# Mutating a nanobody against PqqD

The target was coenzyme PQQ synthesis protein D (PqqD) from Micromonospora.

Target sequence: MNADTSTVYRVRDNRVAWRAAGDETVLLDIRQSVYLALDRSAAMLWPHLMAGATASELAEVLAEQGPVELERAVADVYAFLAELEAIDLIEHL

Starting nanobody, numbered sequentially along the chain: EVQLVESGGGLVQPGGSLRLSCAASGFTFSSYGMSWVRQAPGKGLEWIGRIGISGITFYNPSLKSLVTISRDNSKNTLYLQMNSLRAEDTATYYCARNVNPVFTRDEEYDIWGQGTTVTVSS

Computed backbone of the complex, before any changes:
Amino acid sequence: MNADTSTVYRVRDNRVAWRAAGDETVLLDIRQSVYLALDRSAAMLWPHLMAGATASELAEVLAEQGPVELERAVADVYAFLAELEAIDLIEHL
Amino acid sequence: EVQLVESGGGLVQPGGSLRLSCAASGFTFSSYGMSWVRQAPGKGLEWIGRIGISGITFYNPSLKSLVTISRDNSKNTLYLQMNSLRAEDTATYYCARNVNPVFTRDEEYDIWGQGTTVTVSS
Repeated sequence: MNADTSTVYRVRDNRVAWRAAGDETVLLDIRQSVYLALDRSAAMLWPHLMAGATASELAEVLAEQGPVELERAVADVYAFLAELEAIDLIEHL
Repeated sequence: EVQLVESGGGLVQPGGSLRLSCAASGFTFSSYGMSWVRQAPGKGLEWIGRIGISGITFYNPSLKSLVTISRDNSKNTLYLQMNSLRAEDTATYYCARNVNPVFTRDEEYDIWGQGTTVTVSS
């Protein structure tokens, strides 16, 4: 497993309003006025990001719960984190 | 040659639904963010939304109730599902490839399709 085990990622306080919608999670970015939808896999990760999680922990969530292989799970986690970081929804601890 | 070709436009009644497709070729589709943009007659371009490489979809809040963007990387195809269509949704709809692999406020596009026209009329 090549995912980072030390950097903790967490959703920034007071940045999004969110709700479940079937297998998806729908976000409203309060500051950017942008509506986001997280698919089933990303929606599984969202509660862990609300609490704070490492990339390794997020990859384990995908590998244990979904049909994705571990290597793909690690890649998907980093792509997901990169997109959230680029729009300033998450922080490193 | 890098190409994007939209299809699925046409005439639809108010309240109706329509799915647009955008077939991509000549590049590694799964490595790019992809967007839908529309232009109503006599108006400027209006961003509809974007789907990133991670599958996160980003939407113009004023259109969020009308549209769903998806992609099928195995078919190199981007989709726009539109529901509860109104006359003001009449426009030419374009798919476009994003320059930046992740969403930014200043979206830039390096490849555009030719557009497909949707007419919503009573």

Every structure and effect reported here rests on a computed assessment of the interface, not on measurement.

## S54->M

With S54->M installed, the nanobody was predicted to be a far inferior binder. In the starting design, this CDR2 serine lay against target A79 and F80 and made both side-chain and backbone hydrogen bonds to target E83. The methionine variant could not be placed reliably on the target. Methionine is longer and has no hydroxyl, so it probably both crowded the helix and gave up a polar contact. The starting design remained the incumbent.

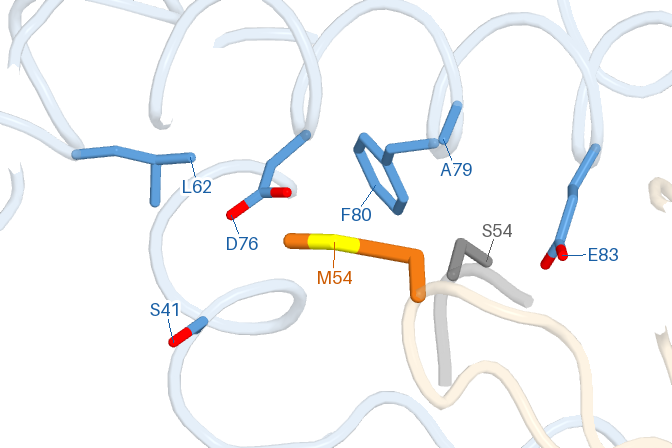
S54->M, with the old side chain in gray, the new one in orange and target residues, including A79, F80 and E83, in blue. These views use one predicted model apiece and draw its polar contacts as dashes; some don't hold up in repeat predictions, and the text doesn't count them.

## F103->Y

It seemed that F103->Y left predicted affinity for the target higher. The CDR3 phenylalanine had touched target V34 and I87, whereas tyrosine kept only I87, and binder S54 lost its contact with target F80. These losses did not explain the gain, although a ring with a polar tip may suit a partly exposed site. The variant became the incumbent.

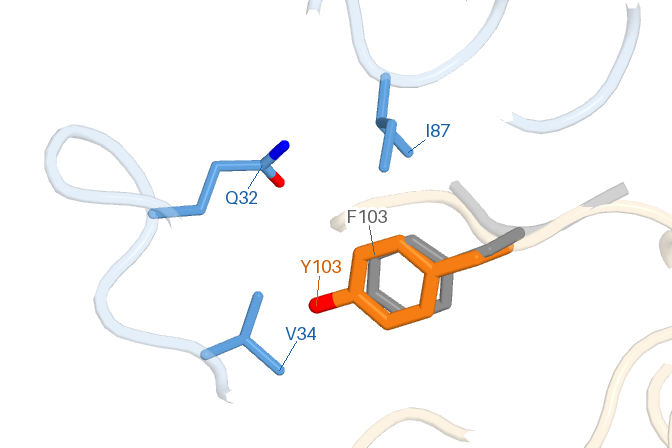
F103->Y beside target Q32, V34 and I87.

## V102->K

The modelled interface after V102->K was plausibly less stable. Valine in CDR3 had rested against target E83 and A86, but lysine only grazed A86 and I87. A new backbone hydrogen bond from binder I53 to target E83 did not make up the difference. A compact nonpolar group probably fitted this helix surface better than a long, flexible, charged one, even with a glutamate nearby.

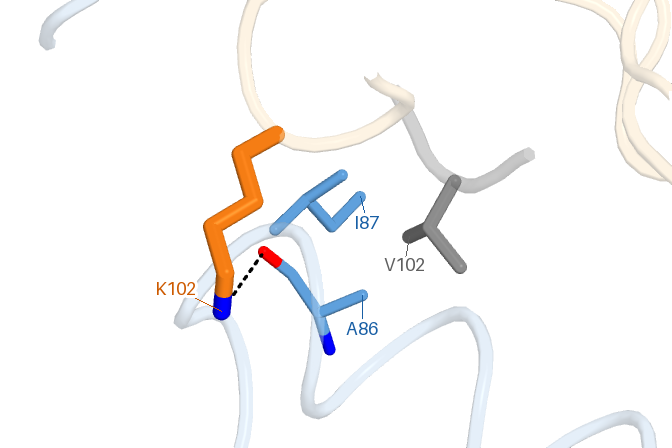
V102->K near target A86 and I87, with the old binder laid onto the new pose.

## F58->Y

Computationally, the binder carrying F58->Y bound favorably compared with the incumbent. The CDR2 ring kept its contacts with target L36 and I87, and now also lay against target E83 and formed a hydrogen bond with it. Binder Y103 lost contact with target I87. The added hydroxyl likely accounted for the gain, since it supplied a partner for the carboxylate while preserving the ring's hydrophobic packing. The new incumbent carried F58->Y + F103->Y.

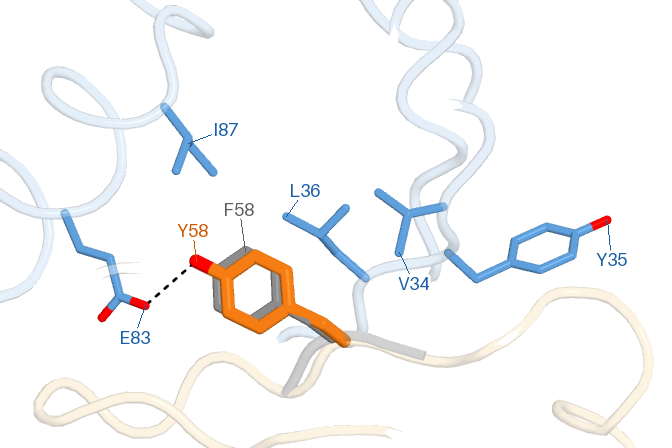
F58->Y among target residues including L36, E83 and I87.

## I56->F

Once I56->F was installed, the design was expected to be a much poorer binder. The CDR2 isoleucine had nestled among target L36, L38, F80, E83 and L84, in a largely hydrophobic pocket between strand and helix. With phenylalanine, no dependable binding arrangement emerged. The rigid ring may have been too large for the pocket, despite its suitable hydrophobicity.

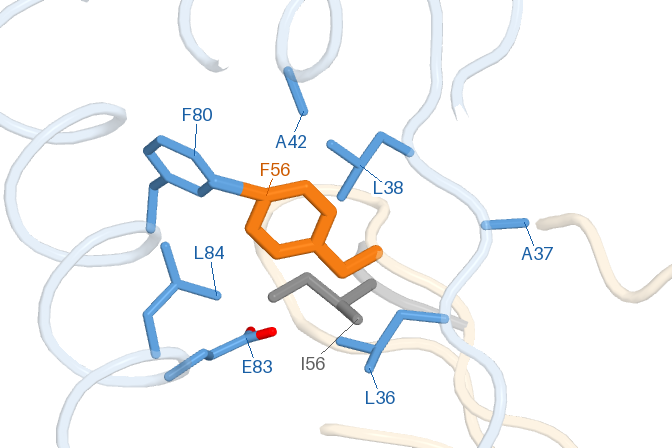
I56->F with target residues including L36, L38, F80, E83 and L84.

## Y59->W

Y59->W appeared to leave computed affinity about where it was. Both residues made the same backbone hydrogen bond from CDR2 to target Y35. Tryptophan added packing against target V26, Y35, L36 and A37, but binder T57 lost its side-chain hydrogen bond to the backbone of target A37, and binder K64 lost contact with target Y35. The gains and losses may have cancelled, and the incumbent kept Y59.

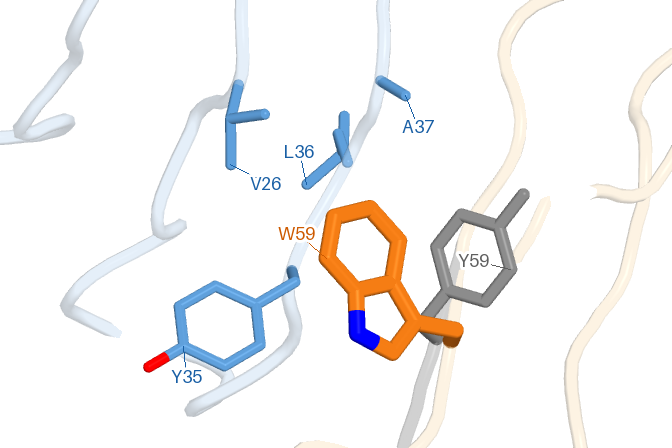
Y59->W alongside target V26, Y35, L36 and A37.

## I53->H

After I53->H, the predicted interface was plausibly less stable. This CDR2 isoleucine had only brushed target E83, and histidine made similarly faint contact with A79 and E83. Elsewhere, binder Y103 gained contact with target Q32, while binder Y58 lost its packing against target E83. Histidine thus offered little of its own and may have disturbed a useful contact nearby.

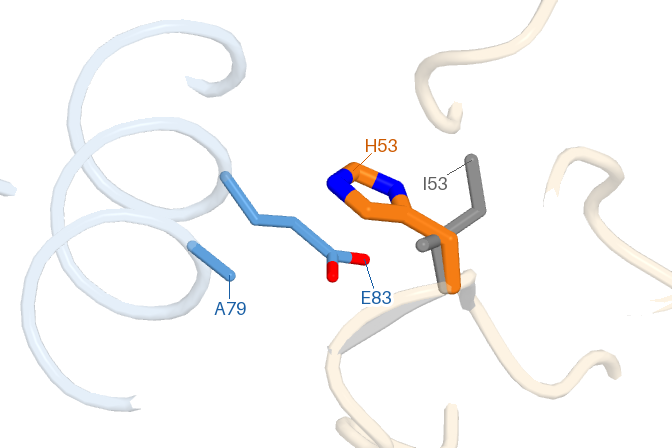
I53->H near target A79 and E83.

## Y59->V

In the calculations, the binder carrying Y59->V bound less favorably than the incumbent. The backbone hydrogen bond to target Y35 survived, and binder P61 and Y103 gained contacts with target V34 and Q32, respectively. Binder T57, however, lost its side-chain hydrogen bond to target A37. Tryptophan had incurred that loss without a penalty, which suggested that a large aromatic residue at position 59 could compensate where a small branched one could not.

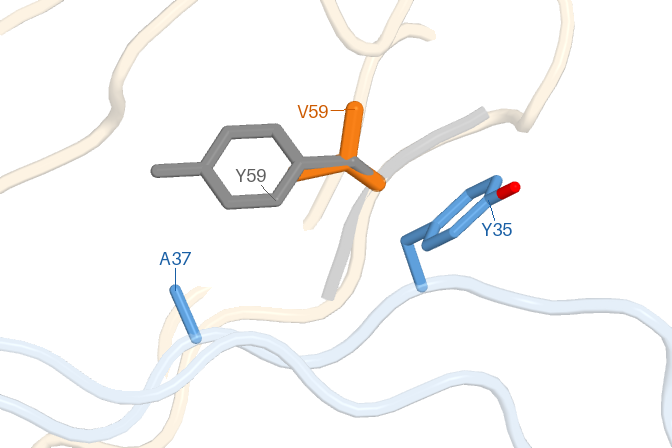
Y59->V beside target Y35 and A37.

## G52->Q

With G52->Q in place, the nanobody was predicted to be a markedly inferior binder. The CDR2 glycine had scarcely reached target E83, whereas glutamine packed against it and formed a hydrogen bond. Binder Y58 and P61 also gained contact with target V34. However, binder S54 lost its contact with target A79 and its backbone hydrogen bond to E83, and binder I56 lost target L84. A side chain here probably pushed the loop out of its seat on the helix.

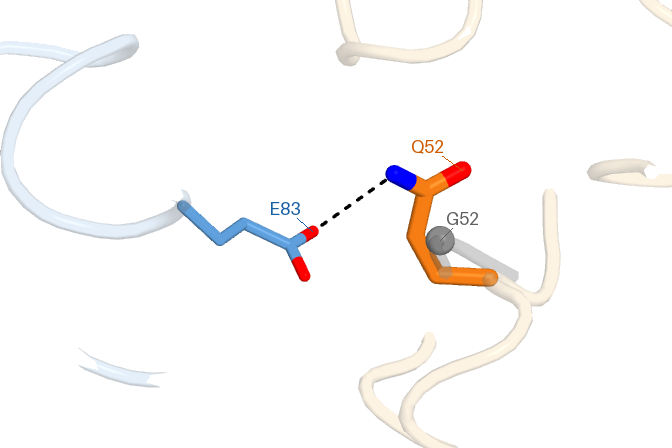
G52->Q next to target E83.

## Y103->H

Y103->H seemed to leave modelled affinity lower. In the incumbent, the CDR3 tyrosine rested on target V34, but histidine only skimmed V34 and I87. Its smaller, more polar ring presumably covered this nonpolar patch less well than either tyrosine or phenylalanine had.

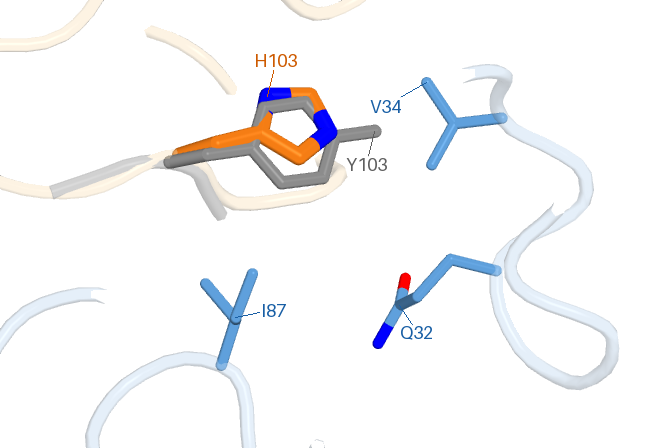
Y103->H with target Q32, V34 and I87.

## R105->Y

The computed interface after R105->Y was plausibly less stable. Arginine in CDR3 had made only glancing contact with target Q32, whereas tyrosine lay against Q32 and I87 and formed a hydrogen bond with target D29. Binder V102 gained contact with target E83, and binder Y103 moved from target V34 to I87. The richer contacts did not explain the decline, though the shift of Y103 or the loss of positive charge near acidic target residues may have contributed.

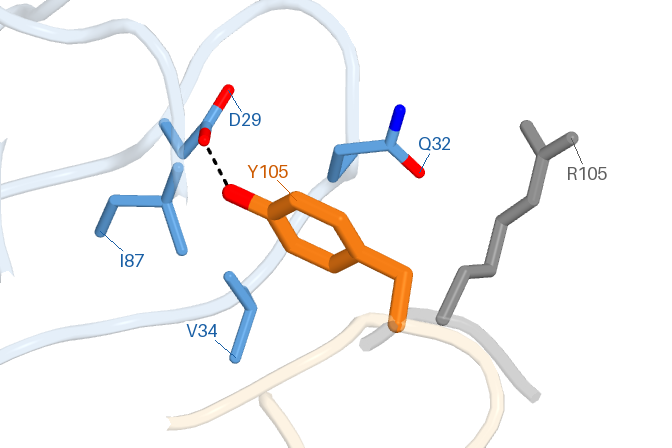
R105->Y among target D29, Q32, V34 and I87.

## G52->P

Computationally, the G52->P variant bound very unfavorably compared with the incumbent. Proline pressed against target E83, which glycine had hardly touched. Binder G55 gained a backbone hydrogen bond with target D39, and binder Y58 and P61 reached target V34. As with glutamine, though, binder S54 lost target A79 and its backbone bond to E83, and this time binder T57 lost its side-chain bond to target A37. The shared disruption at S54 suggested that the loop depended on glycine's small size or backbone freedom.

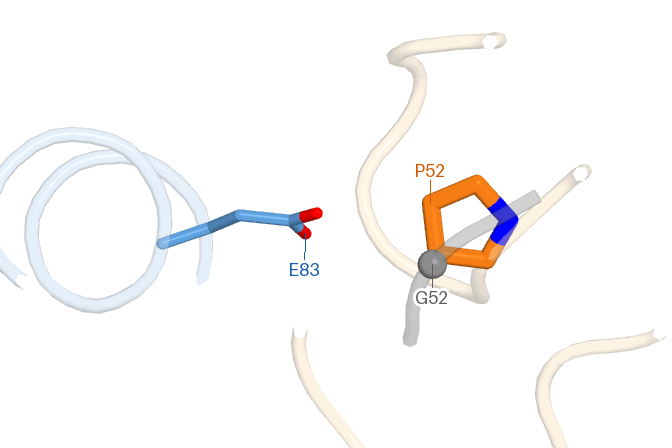
G52->P next to target E83.

## I56->L

With I56->L installed, the design was predicted to be a far weaker binder. Leucine retained contact with target L36 and E83 but lost L38, F80 and L84, most of the hydrophobic pocket. Because leucine and isoleucine are isomers, size could hardly be the cause. Together with the phenylalanine result, this pointed to a need for isoleucine's particular branched shape.

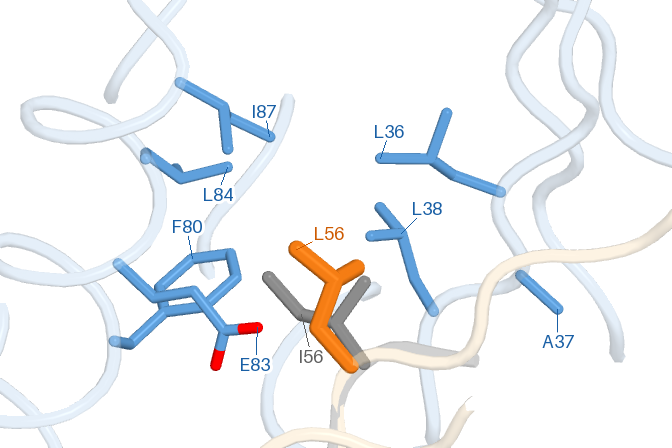
I56->L with target residues including L36, L38, F80, E83 and L84.

## F29->I

It appeared that F29->I left expected affinity for the target higher. Neither residue at this CDR1 position made steady contact with the target, and the only contact gained was between binder Y103 and target Q32. Altered packing within the nanobody might have adjusted its loops, but the contacts did not establish a cause. The variant became the incumbent, carrying F29->I + F58->Y + F103->Y.

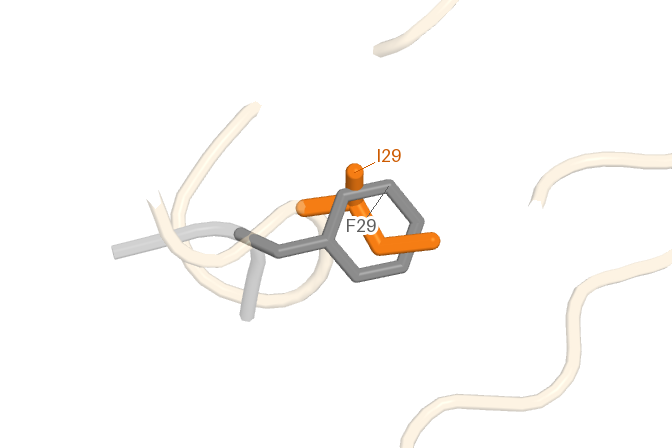
F29->I, with no target residue close enough to be drawn.

## T104->F

The modelled interface after T104->F was plausibly much less stable. Threonine in CDR3 had lightly touched target Q32, and phenylalanine packed against it. Binder I53 gained a backbone hydrogen bond to target E83, while binder S54 and Y58 gained contacts with target F80 and V34, respectively. These additions left the large decline unexplained, although a bulky ring might have strained the loop.

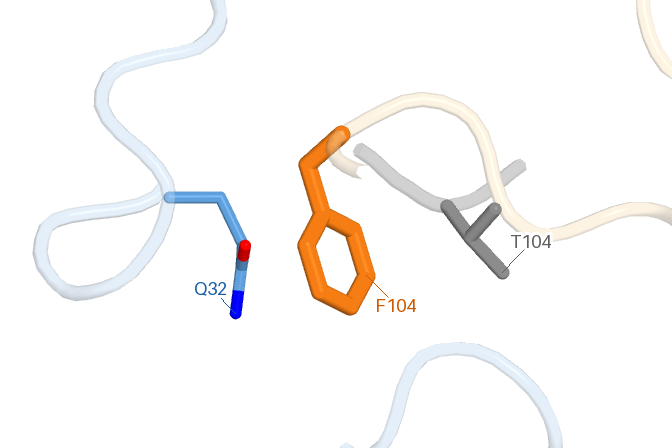
T104->F beside target Q32.

## T57->D

By computation, the binder carrying T57->D bound unfavorably relative to the incumbent. This CDR2 position kept its backbone hydrogen bond with target A37. Binder G55 gained a backbone bond with target D39, and binder Y58 reached target V34, but binder S54 lost its backbone bond to target E83 and binder Y103 lost target Q32. Aspartate is charged and favors strand geometry less than threonine does, so it may have shifted the loop along the target's edge.

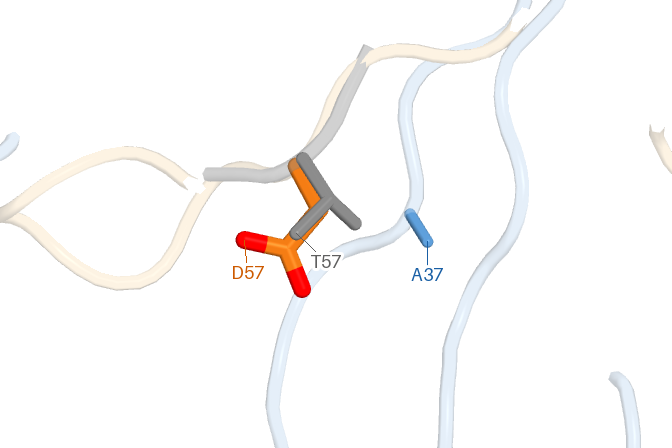
T57->D beside target A37.

## Y58->L

With Y58->L installed, the nanobody was expected to be a greatly inferior binder. Leucine kept only target L36, giving up tyrosine's packing against E83 and I87 and its hydrogen bond to E83. Binder I56 also lost target E83, and binder Y103 lost target Q32 and V34. New contacts from binder I53 and V102 to target E83 did not compensate. Leucine apparently lacked both the reach to bridge strand and helix and the hydroxyl to engage the glutamate.

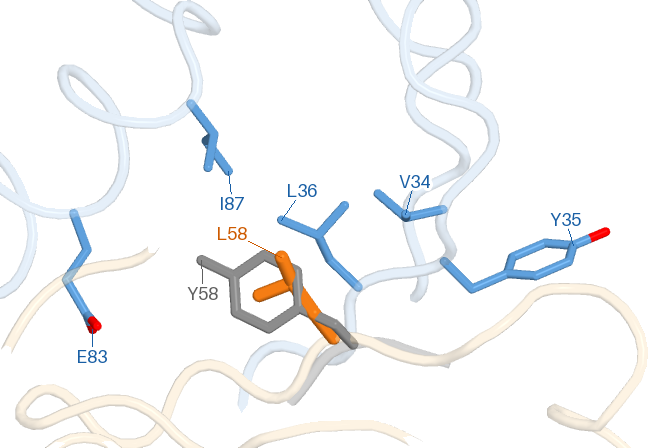
Y58->L among target residues including L36, E83 and I87.

## The final design and the target's preferences

The best design carried F29->I + F58->Y + F103->Y. It was predicted to bind far better than the starting nanobody, with moderate confidence in its modelled interface.

Final sequence: EVQLVESGGGLVQPGGSLRLSCAASGFTISSYGMSWVRQAPGKGLEWIGRIGISGITYYNPSLKSLVTISRDNSKNTLYLQMNSLRAEDTATYYCARNVNPVYTRDEEYDIWGQGTTVTVSS

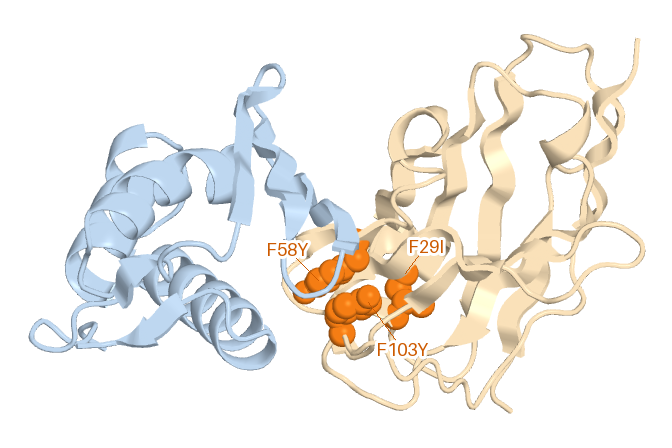
The final complex, with the target in pale blue, the binder in pale orange and the side chains changed by F29->I + F58->Y + F103->Y as orange spheres.

The predictions favored an interface carried by CDR2. The backbones of binder T57 and Y59 paired with the target strand at A37 and Y35, with threonine preferred to aspartate at 57 and a large aromatic residue preferred to valine at 59. Binder position 56 called for isoleucine in the hydrophobic pocket, while a small hydroxyl-bearing serine at 54 and a tyrosine at 58 supplied hydrogen bonds to target E83. Glycine at binder position 52 appeared to keep this loop seated.

Outside CDR2, the predictions favored a compact nonpolar valine at binder position 102 against target A86, tyrosine at 103 against target Q32 and V34, and isoleucine at 29, away from the interface. They disfavored added bulk at binder positions 52 and 54, a different hydrophobic shape at 56, loss of the ring at 58, histidine at 53 or 103, and lysine at 102. The aromatic replacements at 104 and 105 were also best avoided, because their extra contacts came with weaker predicted binding.